Researcher: The target is an XRE family transcriptional regulator from Bacillota, and the binder is a nanobody.

Target sequence: MSGVRNEKMYQLRLKMGLSQRQVAEAVGISQSSYAMIEGGHRHPRKEVEKKLADFFGVTVDELFFGRDNHGSRLEEGEPEGGGGGARGSPGD

Starting nanobody: QLQLVESGGGLVQAGGSLRLSCTASGSYATIGWFRQGPGKEREFVAVINVGFGTTFYADSVKGRFTISRDNAKNTLYLQMNSLKSEDTAVYYCAARLSVSLREMVWGKGTRVTVSS

In silico complex, binder last:
């Protein structure tokens, strides 16, 4: 399934006035990996998941799942640069 | 309401050092430094997560700039060493509120000019 853009991450990045490259550099992943994560095509590994949440000043649940996801979670993604299938966004 | 006041900007020669300060009046989840050079878009410099203390740096400043925080004074610092002309910019302190995860609060900025 095609990914759906992670709207929370996208808006947080825009409000900070940052490019995708700048966020990727900050958390230590490639720009292409960040673009896939923000685009909803890939879920990051737990280490990157936490770095993104910490960078944006939100919780992992707020960034990837939201309070109304009823416990639904994205599957863990492949490491940066790995071949992974597209992943859907969490519900709601 | 969170307010941020920057200080410490000025004129410095290339290779020199400056320390910027940002005093905050209130709570925040993350706080950091951004900058905007002449004719350029605003860019990220460094951020610190208050709860976990995790720090993040733009590649252009890694190894030269250090972000730190004095919790007792609610003051953020940016130690800038080995300054280059491309570091010339207005430096802004900015924070995301701990009670509002969507809003950025920005200071007025402090000008840093690095001369050759």
């Amino acid at each position: 399934m095609s990914g759906v853009r992670n709207e929370k991450m996208y808006q947080l990045r825009l409000k900070m006035g940052l490019s995708q490259r700048q966020v990727a550099e900050a958390v230590g992943i490639s720009q292409s990996s960040y673009a896939m994560i923000e685009g909803g095509h890939r879920h990051p590994r737990k280490e990157v998941e936490k770095k993104l949440a910490d960078f944006f000043g939100v919780t992992v649940d707020e960034l990837f799942f939201g309070r109304d996801n009823h416990g639904s979670r994205l599957e863990e993604g492949e490491p940066e640069g790995g071949g992974g299938g597209a992943r859907g966004s969490p519900g709601d | 309401q969170l307010q941020l006041v920057e200080s410490g900007g000025g004129l410095v020669q290339a290779g020199g050092s400056l320390r910027l300060s940002c005093t905050a009046s209130g709570s925040y989840a993350t706080i950091g430094w951004f900058r905007q050079g002449p004719g350029k878009e605003r860019e990220f410099v460094a951020v610190i997560n208050v709860g976990f203390g995790t720090t993040f740096y733009a590649d252009s400043v890694k190894g030269r700039f250090t972000i730190s925080r004095d919790n007792a004074k609610n003051t953020l610092y940016l130690q800038m060493n080995s300054l280059k002309s491309e570091d010339t910019a207005v430096y802004y302190c900015a924070a995301r509120l701990s009670v509002s995860l969507r809003e950025m609060v920005w200071g007025k900025g402090t000008r840093v000019t690095v001369s050759s």

Where does the nanobody sit?

Modeller: Against the helices carrying target K8 to M16, A26 and K50 to F56, and the loop at G57 and V58. Numbering is sequential along each chain, with no antibody scheme. All structures and binding effects here are computed and would need experiments to confirm them.

Researcher: Binder V50 has no steady target contact, and F52 grazes target K50 and D54. Does V50L+F52N cost us any binding?

Modeller: No, it gains predicted binding and becomes the parent sequence for further replacements. N52 hydrogen-bonds to target D54, while binder T54 loses its bond there and L50 makes no steady contact. An amide probably suits that carboxylate better than a phenyl ring does, though neither replacement is isolated.

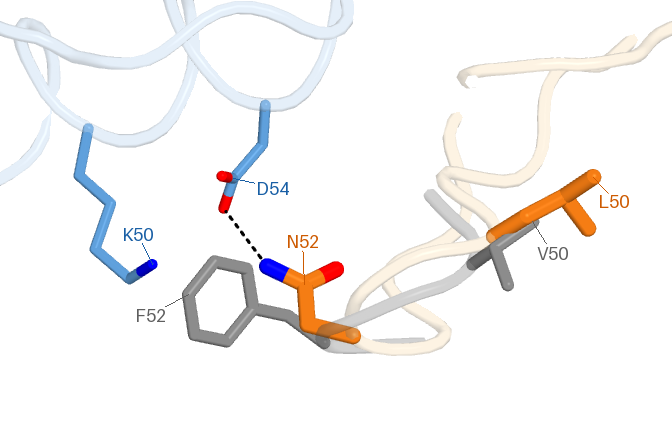
V50L+F52N near target K50 and D54, with old side chains gray, new ones orange and target residues blue. In every panel, a dashed line is a polar contact in that particular model; the description keeps to bonds found in a majority of the models.

Researcher: Binder N52 bonds to target D54, and binder F56 rests against target A26, K51, D54 and F55. Binder R96 touches target L12 and hydrogen-bonds to the backbone of target F56 and G57. Does N52S+F56Y+R96G reduce the hold?

Modeller: Yes, the predicted hold is greatly reduced. S52 keeps its bond, and Y56 packs similarly while also bonding to target D54, but G96 has no lasting contact. Losing arginine's backbone bonds is a plausible cause, though three positions change together.

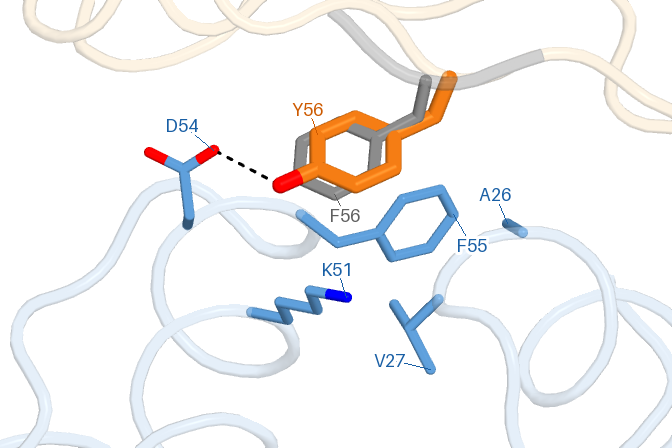
Binder F56Y beside target A26, V27, K51, D54 and F55.

Researcher: Binder F56 occupies that patch around target F55, and M104 lies against target K15 and M16. Is it true that F56T+M104E would leave binding unaffected?

Modeller: No, predicted binding drops sharply. No reliable pose emerges, so the new contacts are unknown. Both replacements remove nonpolar surface, which may weaken packing.

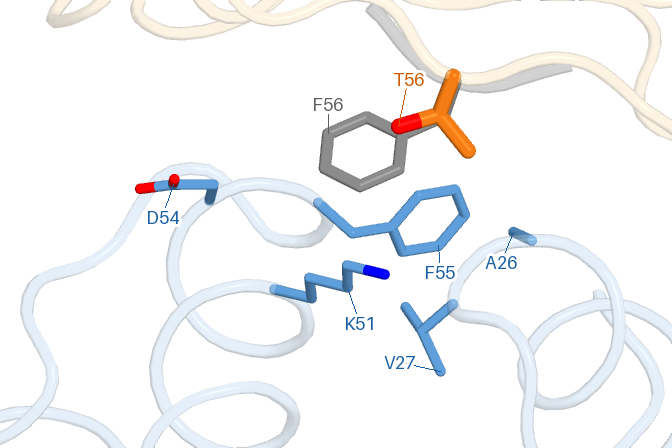
Binder F56T laid onto the parent sequence's pose, near target A26, K51 and F55.

Researcher: Binder F56 covers target F55, R96 holds the target backbone, and R102 brushes target K15. Does F56E+R96K+R102Q cost us anything?

Modeller: Yes, much predicted binding is lost, and the pose is uncertain. Glutamate may be unwelcome beside target D54 and its nonpolar neighbours, and lysine may not reproduce arginine's hydrogen bonds.

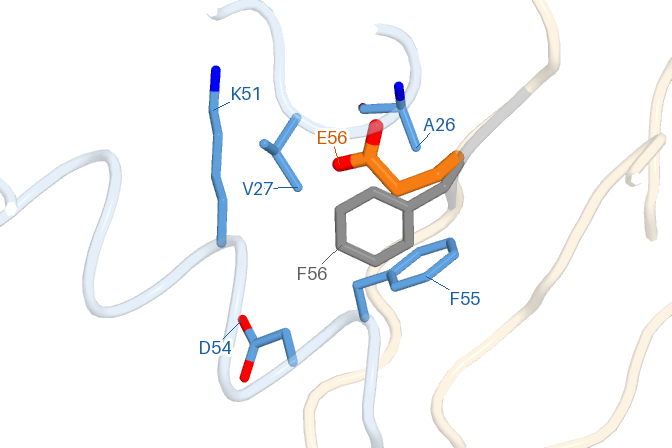
Binder F56E laid onto the parent sequence's pose, near target A26, D54 and F55.

Researcher: With binder N52 bonded to target D54, F56 against target F55 and R102 skimming target K15, does N52D+F56K+R102T loosen the hold?

Modeller: Yes, the modelled hold is far weaker, with no trustworthy pose. Aspartate could repel target D54, and lysine would put a charge where a ring was packed, but their effects cannot be separated.

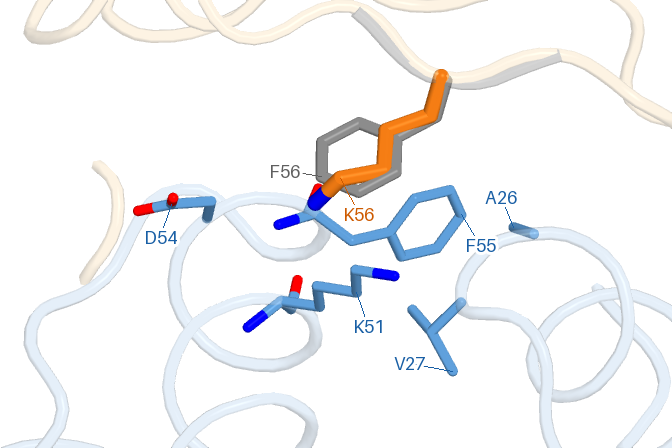
Binder F56K laid onto the parent sequence's pose, near target K51, D54 and F55.

Researcher: Binder N49 hydrogen-bonds to the backbone of target D54. Would N49F leave binding unaffected?

Modeller: No, predicted binding drops steeply, and the nanobody cannot be placed reliably. Phenylalanine's side chain cannot donate that bond, which suggests this position needs a polar group facing the target backbone.

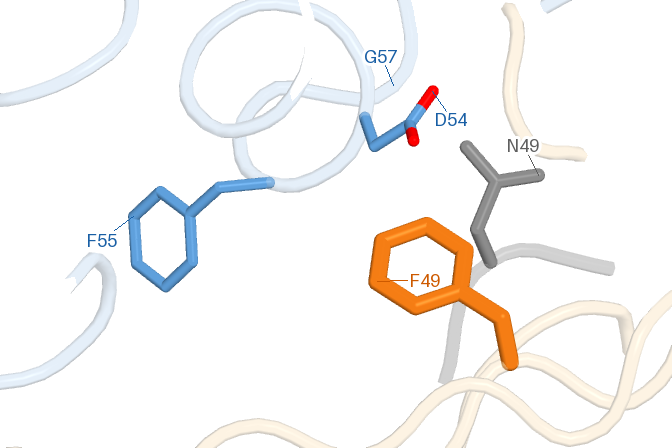
N49F beside target D54, F55 and G57.

Researcher: Binder N52 bonds to target D54, L101 leans on target V58, and R102 just reaches target K15. Does N52Y+L101R+R102Y cost any binding?

Modeller: No cost; predicted binding holds about level, and the parent sequence stays. Y102 spreads over target K8, Q11, L12 and K15, and binder T54 regains its bond to target D54. However, Y52 only grazes the target and R101 has no steady contact, so gains and losses may cancel.

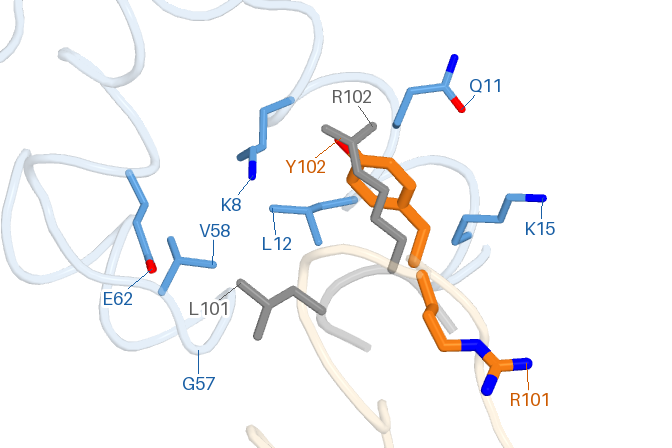
L101R+R102Y near target K8, Q11, L12, K15 and V58.

Researcher: Starting from those same contacts with target D54, V58 and K15, does N52S+L101S+R102Y reduce the hold?

Modeller: No, the predicted hold becomes firmer, making this the parent sequence. Binder S52 and T54 both hydrogen-bond to target D54. Y102 lies against target K8, Q11 and L12, S101 brushes target L12, and binder E103 gains a salt bridge to target K15. Keeping a small donor at 52 while removing a positive charge near target lysines may explain the gain.

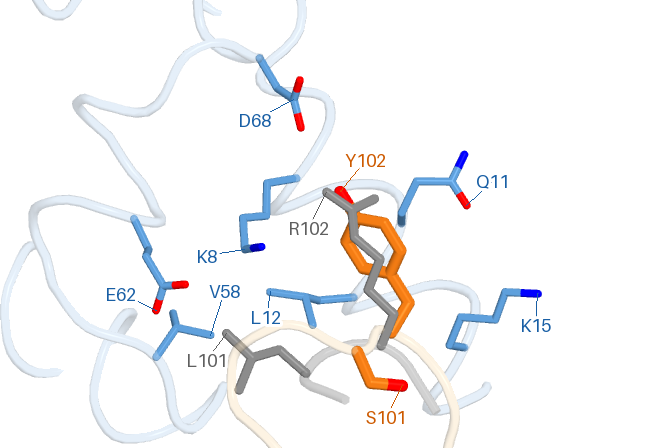
L101S+R102Y near target K8, Q11, L12, K15 and V58.

Researcher: Binder Y102 now covers target K8, Q11 and L12. Is it true that reverting it with Y102R leaves binding unaffected?

Modeller: No, predicted binding drops. R102 touches only target Q11, the salt bridge from binder E103 disappears, and binder V47 leaves target F55. Arginine's charge probably sits poorly near target K8 and K15.

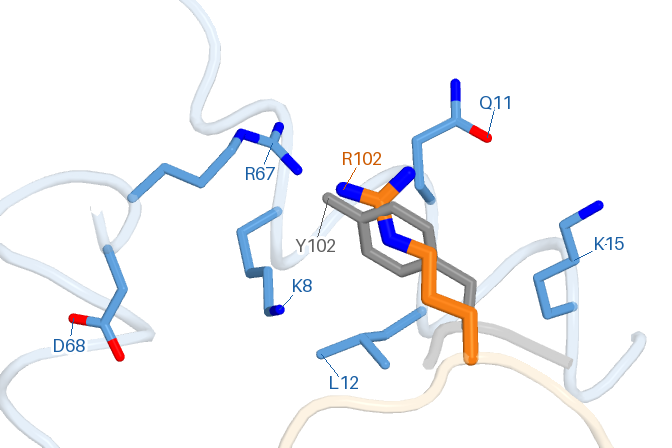
Y102R among target K8, Q11, L12 and K15.

Researcher: Binder F56 nestles among target A26, V27, K51, D54 and F55. Does F56V alone cost us binding?

Modeller: Yes, the computed loss is large. V56 reaches only target F55, and other contacts go too, including binder F34 with target L18 and binder T54 with target D54. Valine is still nonpolar, so the patch seems to need the ring's size and shape as well.

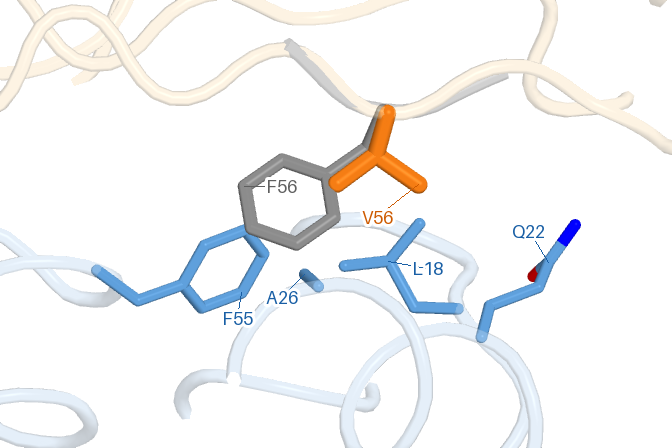
Binder F56V, with the old binder laid onto the new pose, near target L18, Q22, A26 and F55.

Researcher: Binder A29 makes only glancing contact with target G57. Does A29T weaken the hold?

Modeller: No, the modelled hold becomes firmer, and A29T joins the parent sequence. T29 rests on target G57 and hydrogen-bonds to its backbone, which glycine probably leaves accessible to a hydroxyl. Binder T30 also gains a bond to the target D54 backbone, and the backbone of binder V99 bonds to target K8, although R96 gives up its bond to target G57.

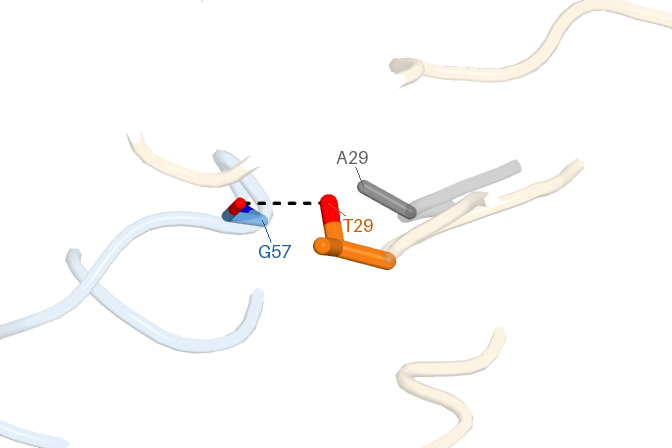
A29T beside target G57.

Researcher: Binder T30 bonds to the target D54 backbone and touches target F56 and G57. T54 bonds to target D54, and R96 to the backbone of target L12 and F56. Would T30V+T54I+R96S leave binding unaffected?

Modeller: No, predicted binding falls a long way. V30 still touches target G57, I54 merely skims target K50 and D54, and S96 has no stable contact. Binder S52 also loses its bond. Stripping hydrogen bonds from this polar surface is the likely cause, with no single replacement to blame from this round alone.

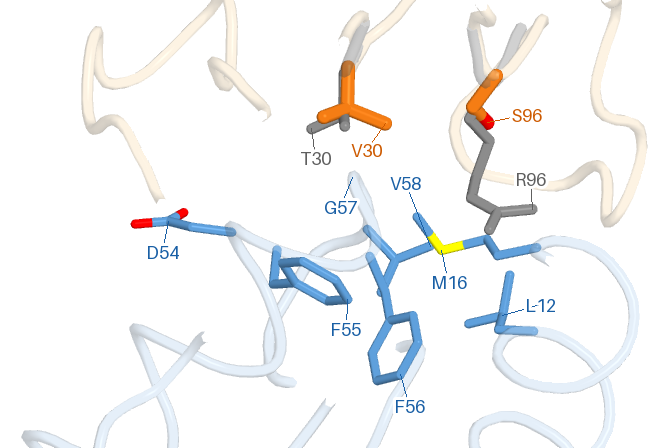
T30V+R96S near target L12, D54, F56 and G57.

Researcher: Binder Y102 contacts target K8, Q11 and L12 and now hydrogen-bonds to target D68. Does Y102A cost us anything?

Modeller: No cost; predicted binding holds, and the parent sequence keeps tyrosine. A102 still touches target Q11 and L12. The ring therefore looks dispensable, and its earlier advantage may have come mostly from removing arginine.

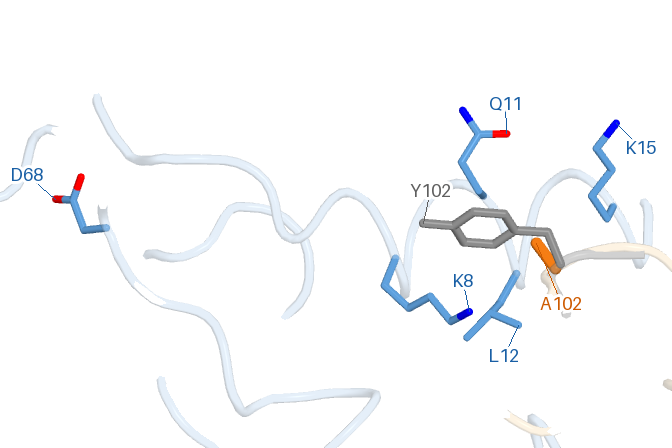
Y102A near target K8, Q11, L12 and D68.

Researcher: Binder T29 bonds to the backbone of target G57, and R96 to that of target L12 and F56. Does T29H+R96H reduce the hold?

Modeller: Yes, the predicted hold is much reduced. H29 still touches target G57 and H96 touches target L12, but neither keeps the backbone bonds. Histidine can hydrogen-bond, so reach and geometry are probably at fault.

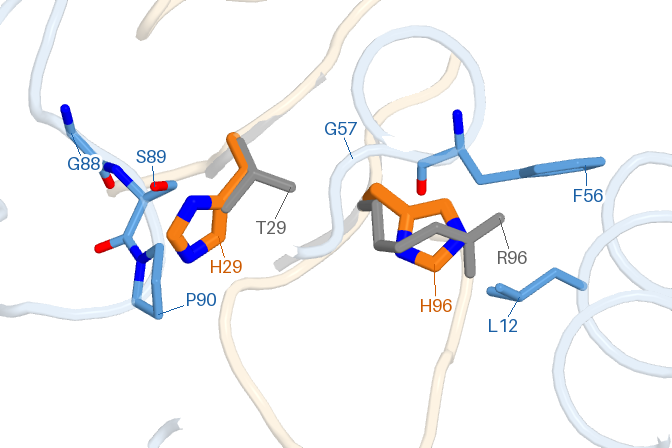
T29H+R96H, with the old binder laid onto the new pose, near target L12, F56 and G57.

Researcher: Binder V47 sits against target F55, R96 holds the target backbone, and E103 pairs with target K15. Is it true that V47E+R96W+E103Y leaves binding unaffected?

Modeller: No, computed binding drops heavily, with no dependable pose to inspect. Burying a charge, losing arginine's bonds and removing the salt bridge could each contribute.

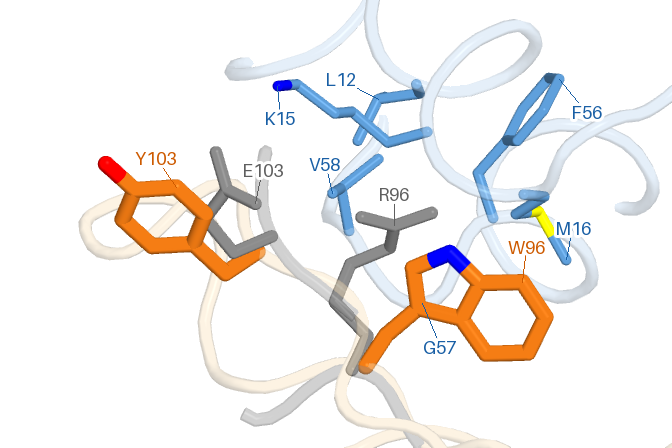
R96W+E103Y laid onto the parent sequence's pose, near target L12, K15, M16 and F56.

Researcher: Binder S52 bonds to target D54, R96 to the target backbone, and Y102 to target D68 while covering target K8, Q11 and L12. Does S52E+R96W+Y102Q cost binding?

Modeller: Yes, a great deal of predicted binding is lost. E52 forms a salt bridge with target K50, W96 meets target M16, and Q102 meets target K15. These contacts apparently cannot repay the missing hydrogen bonds, which include those from binder T30 and V99.

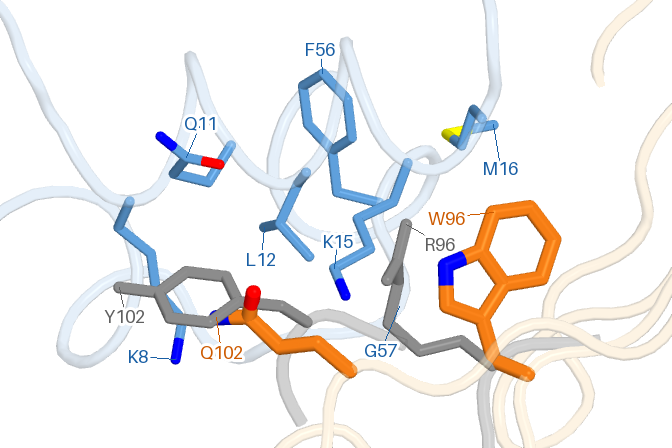
R96W+Y102Q near target K8, L12, K15, M16 and F56.

Researcher: Binder N49 bonds to the target D54 backbone, while S98 and S101 lightly touch target G57 and L12, respectively. Does N49R+S98T+S101W loosen the hold?

Modeller: No, the predicted hold is essentially unaffected, and the parent sequence stays. R49 bonds to the backbone of target A53 and V58 and forms a salt bridge with target D54. W101 rests on target K8, T98 has no steady contact, and binder V99 loses contacts. Set beside N49F, this suggests position 49 can accept a large side chain if it is flexible and donates hydrogen bonds.

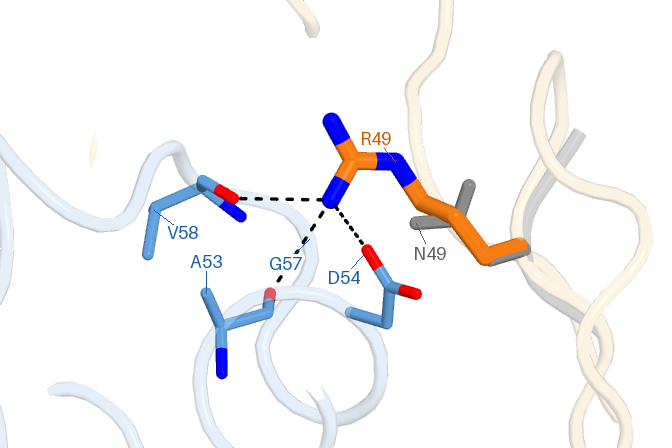
N49R among target A53, D54, G57 and V58.

Researcher: Binder R96 lies against target L12 and bonds to the backbone of target L12 and F56. Would R96L alone leave binding unaffected?

Modeller: No, predicted binding drops sharply. L96 still touches target L12, but the backbone bonds vanish, as does the salt bridge from binder E103 to target K15. This single replacement suggests that packing cannot substitute for arginine's long reach and multiple donors.

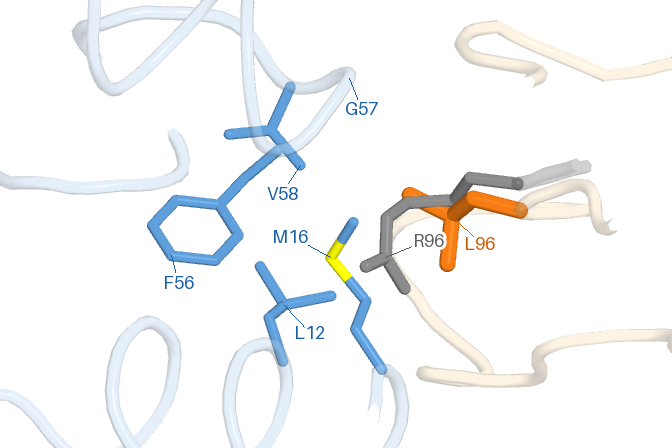
R96L near target L12, M16, F56 and G57.

Researcher: Which design comes out best overall?

Modeller: The one carrying A29T+V50L+F52S+L101S+R102Y. Its predicted binding is far better than the starting nanobody's, and its interface is modelled with confidence.

Final nanobody: QLQLVESGGGLVQAGGSLRLSCTASGSYTTIGWFRQGPGKEREFVAVINLGSGTTFYADSVKGRFTISRDNAKNTLYLQMNSLKSEDTAVYYCAARLSVSSYEMVWGKGTRVTVSS

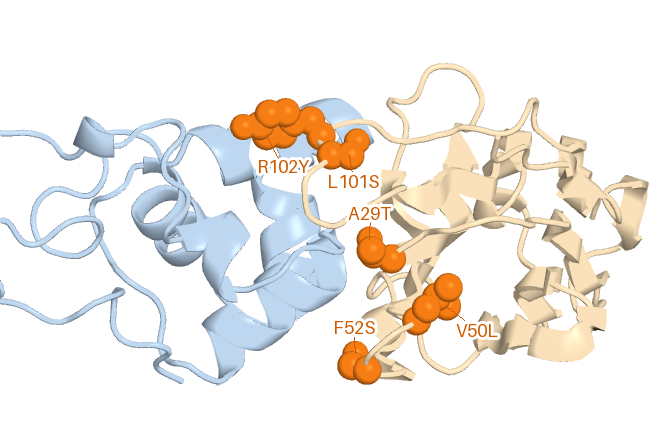
The whole final complex, with the target pale blue, the binder pale orange and side chains that differ from the start as orange spheres.

Researcher: What does this target want from a binder?

Modeller: The predictions favor two anchors on the binder: phenylalanine at 56, filling the patch around target A26 and F55, and arginine at 96, bonding to the backbone of target L12 and F56. Every variant changing either fares far worse, including a single replacement at each.

Around target D54 and G57, they favor hydrogen-bond donors: binder T29, T30, N49, S52 and T54, with direct evidence for 29 and 49. Binder E103 pairs with target K15, and binder F34, F44, V47, M104 and W106 supply nonpolar packing, though none of these is tested alone. Position 101 appears tolerant, and 102 accepts tyrosine or alanine.

The predictions argue against arginine at 102, phenylalanine at 49, a small or charged residue at 56, and trading hydrogen bonds to the target backbone for packing alone.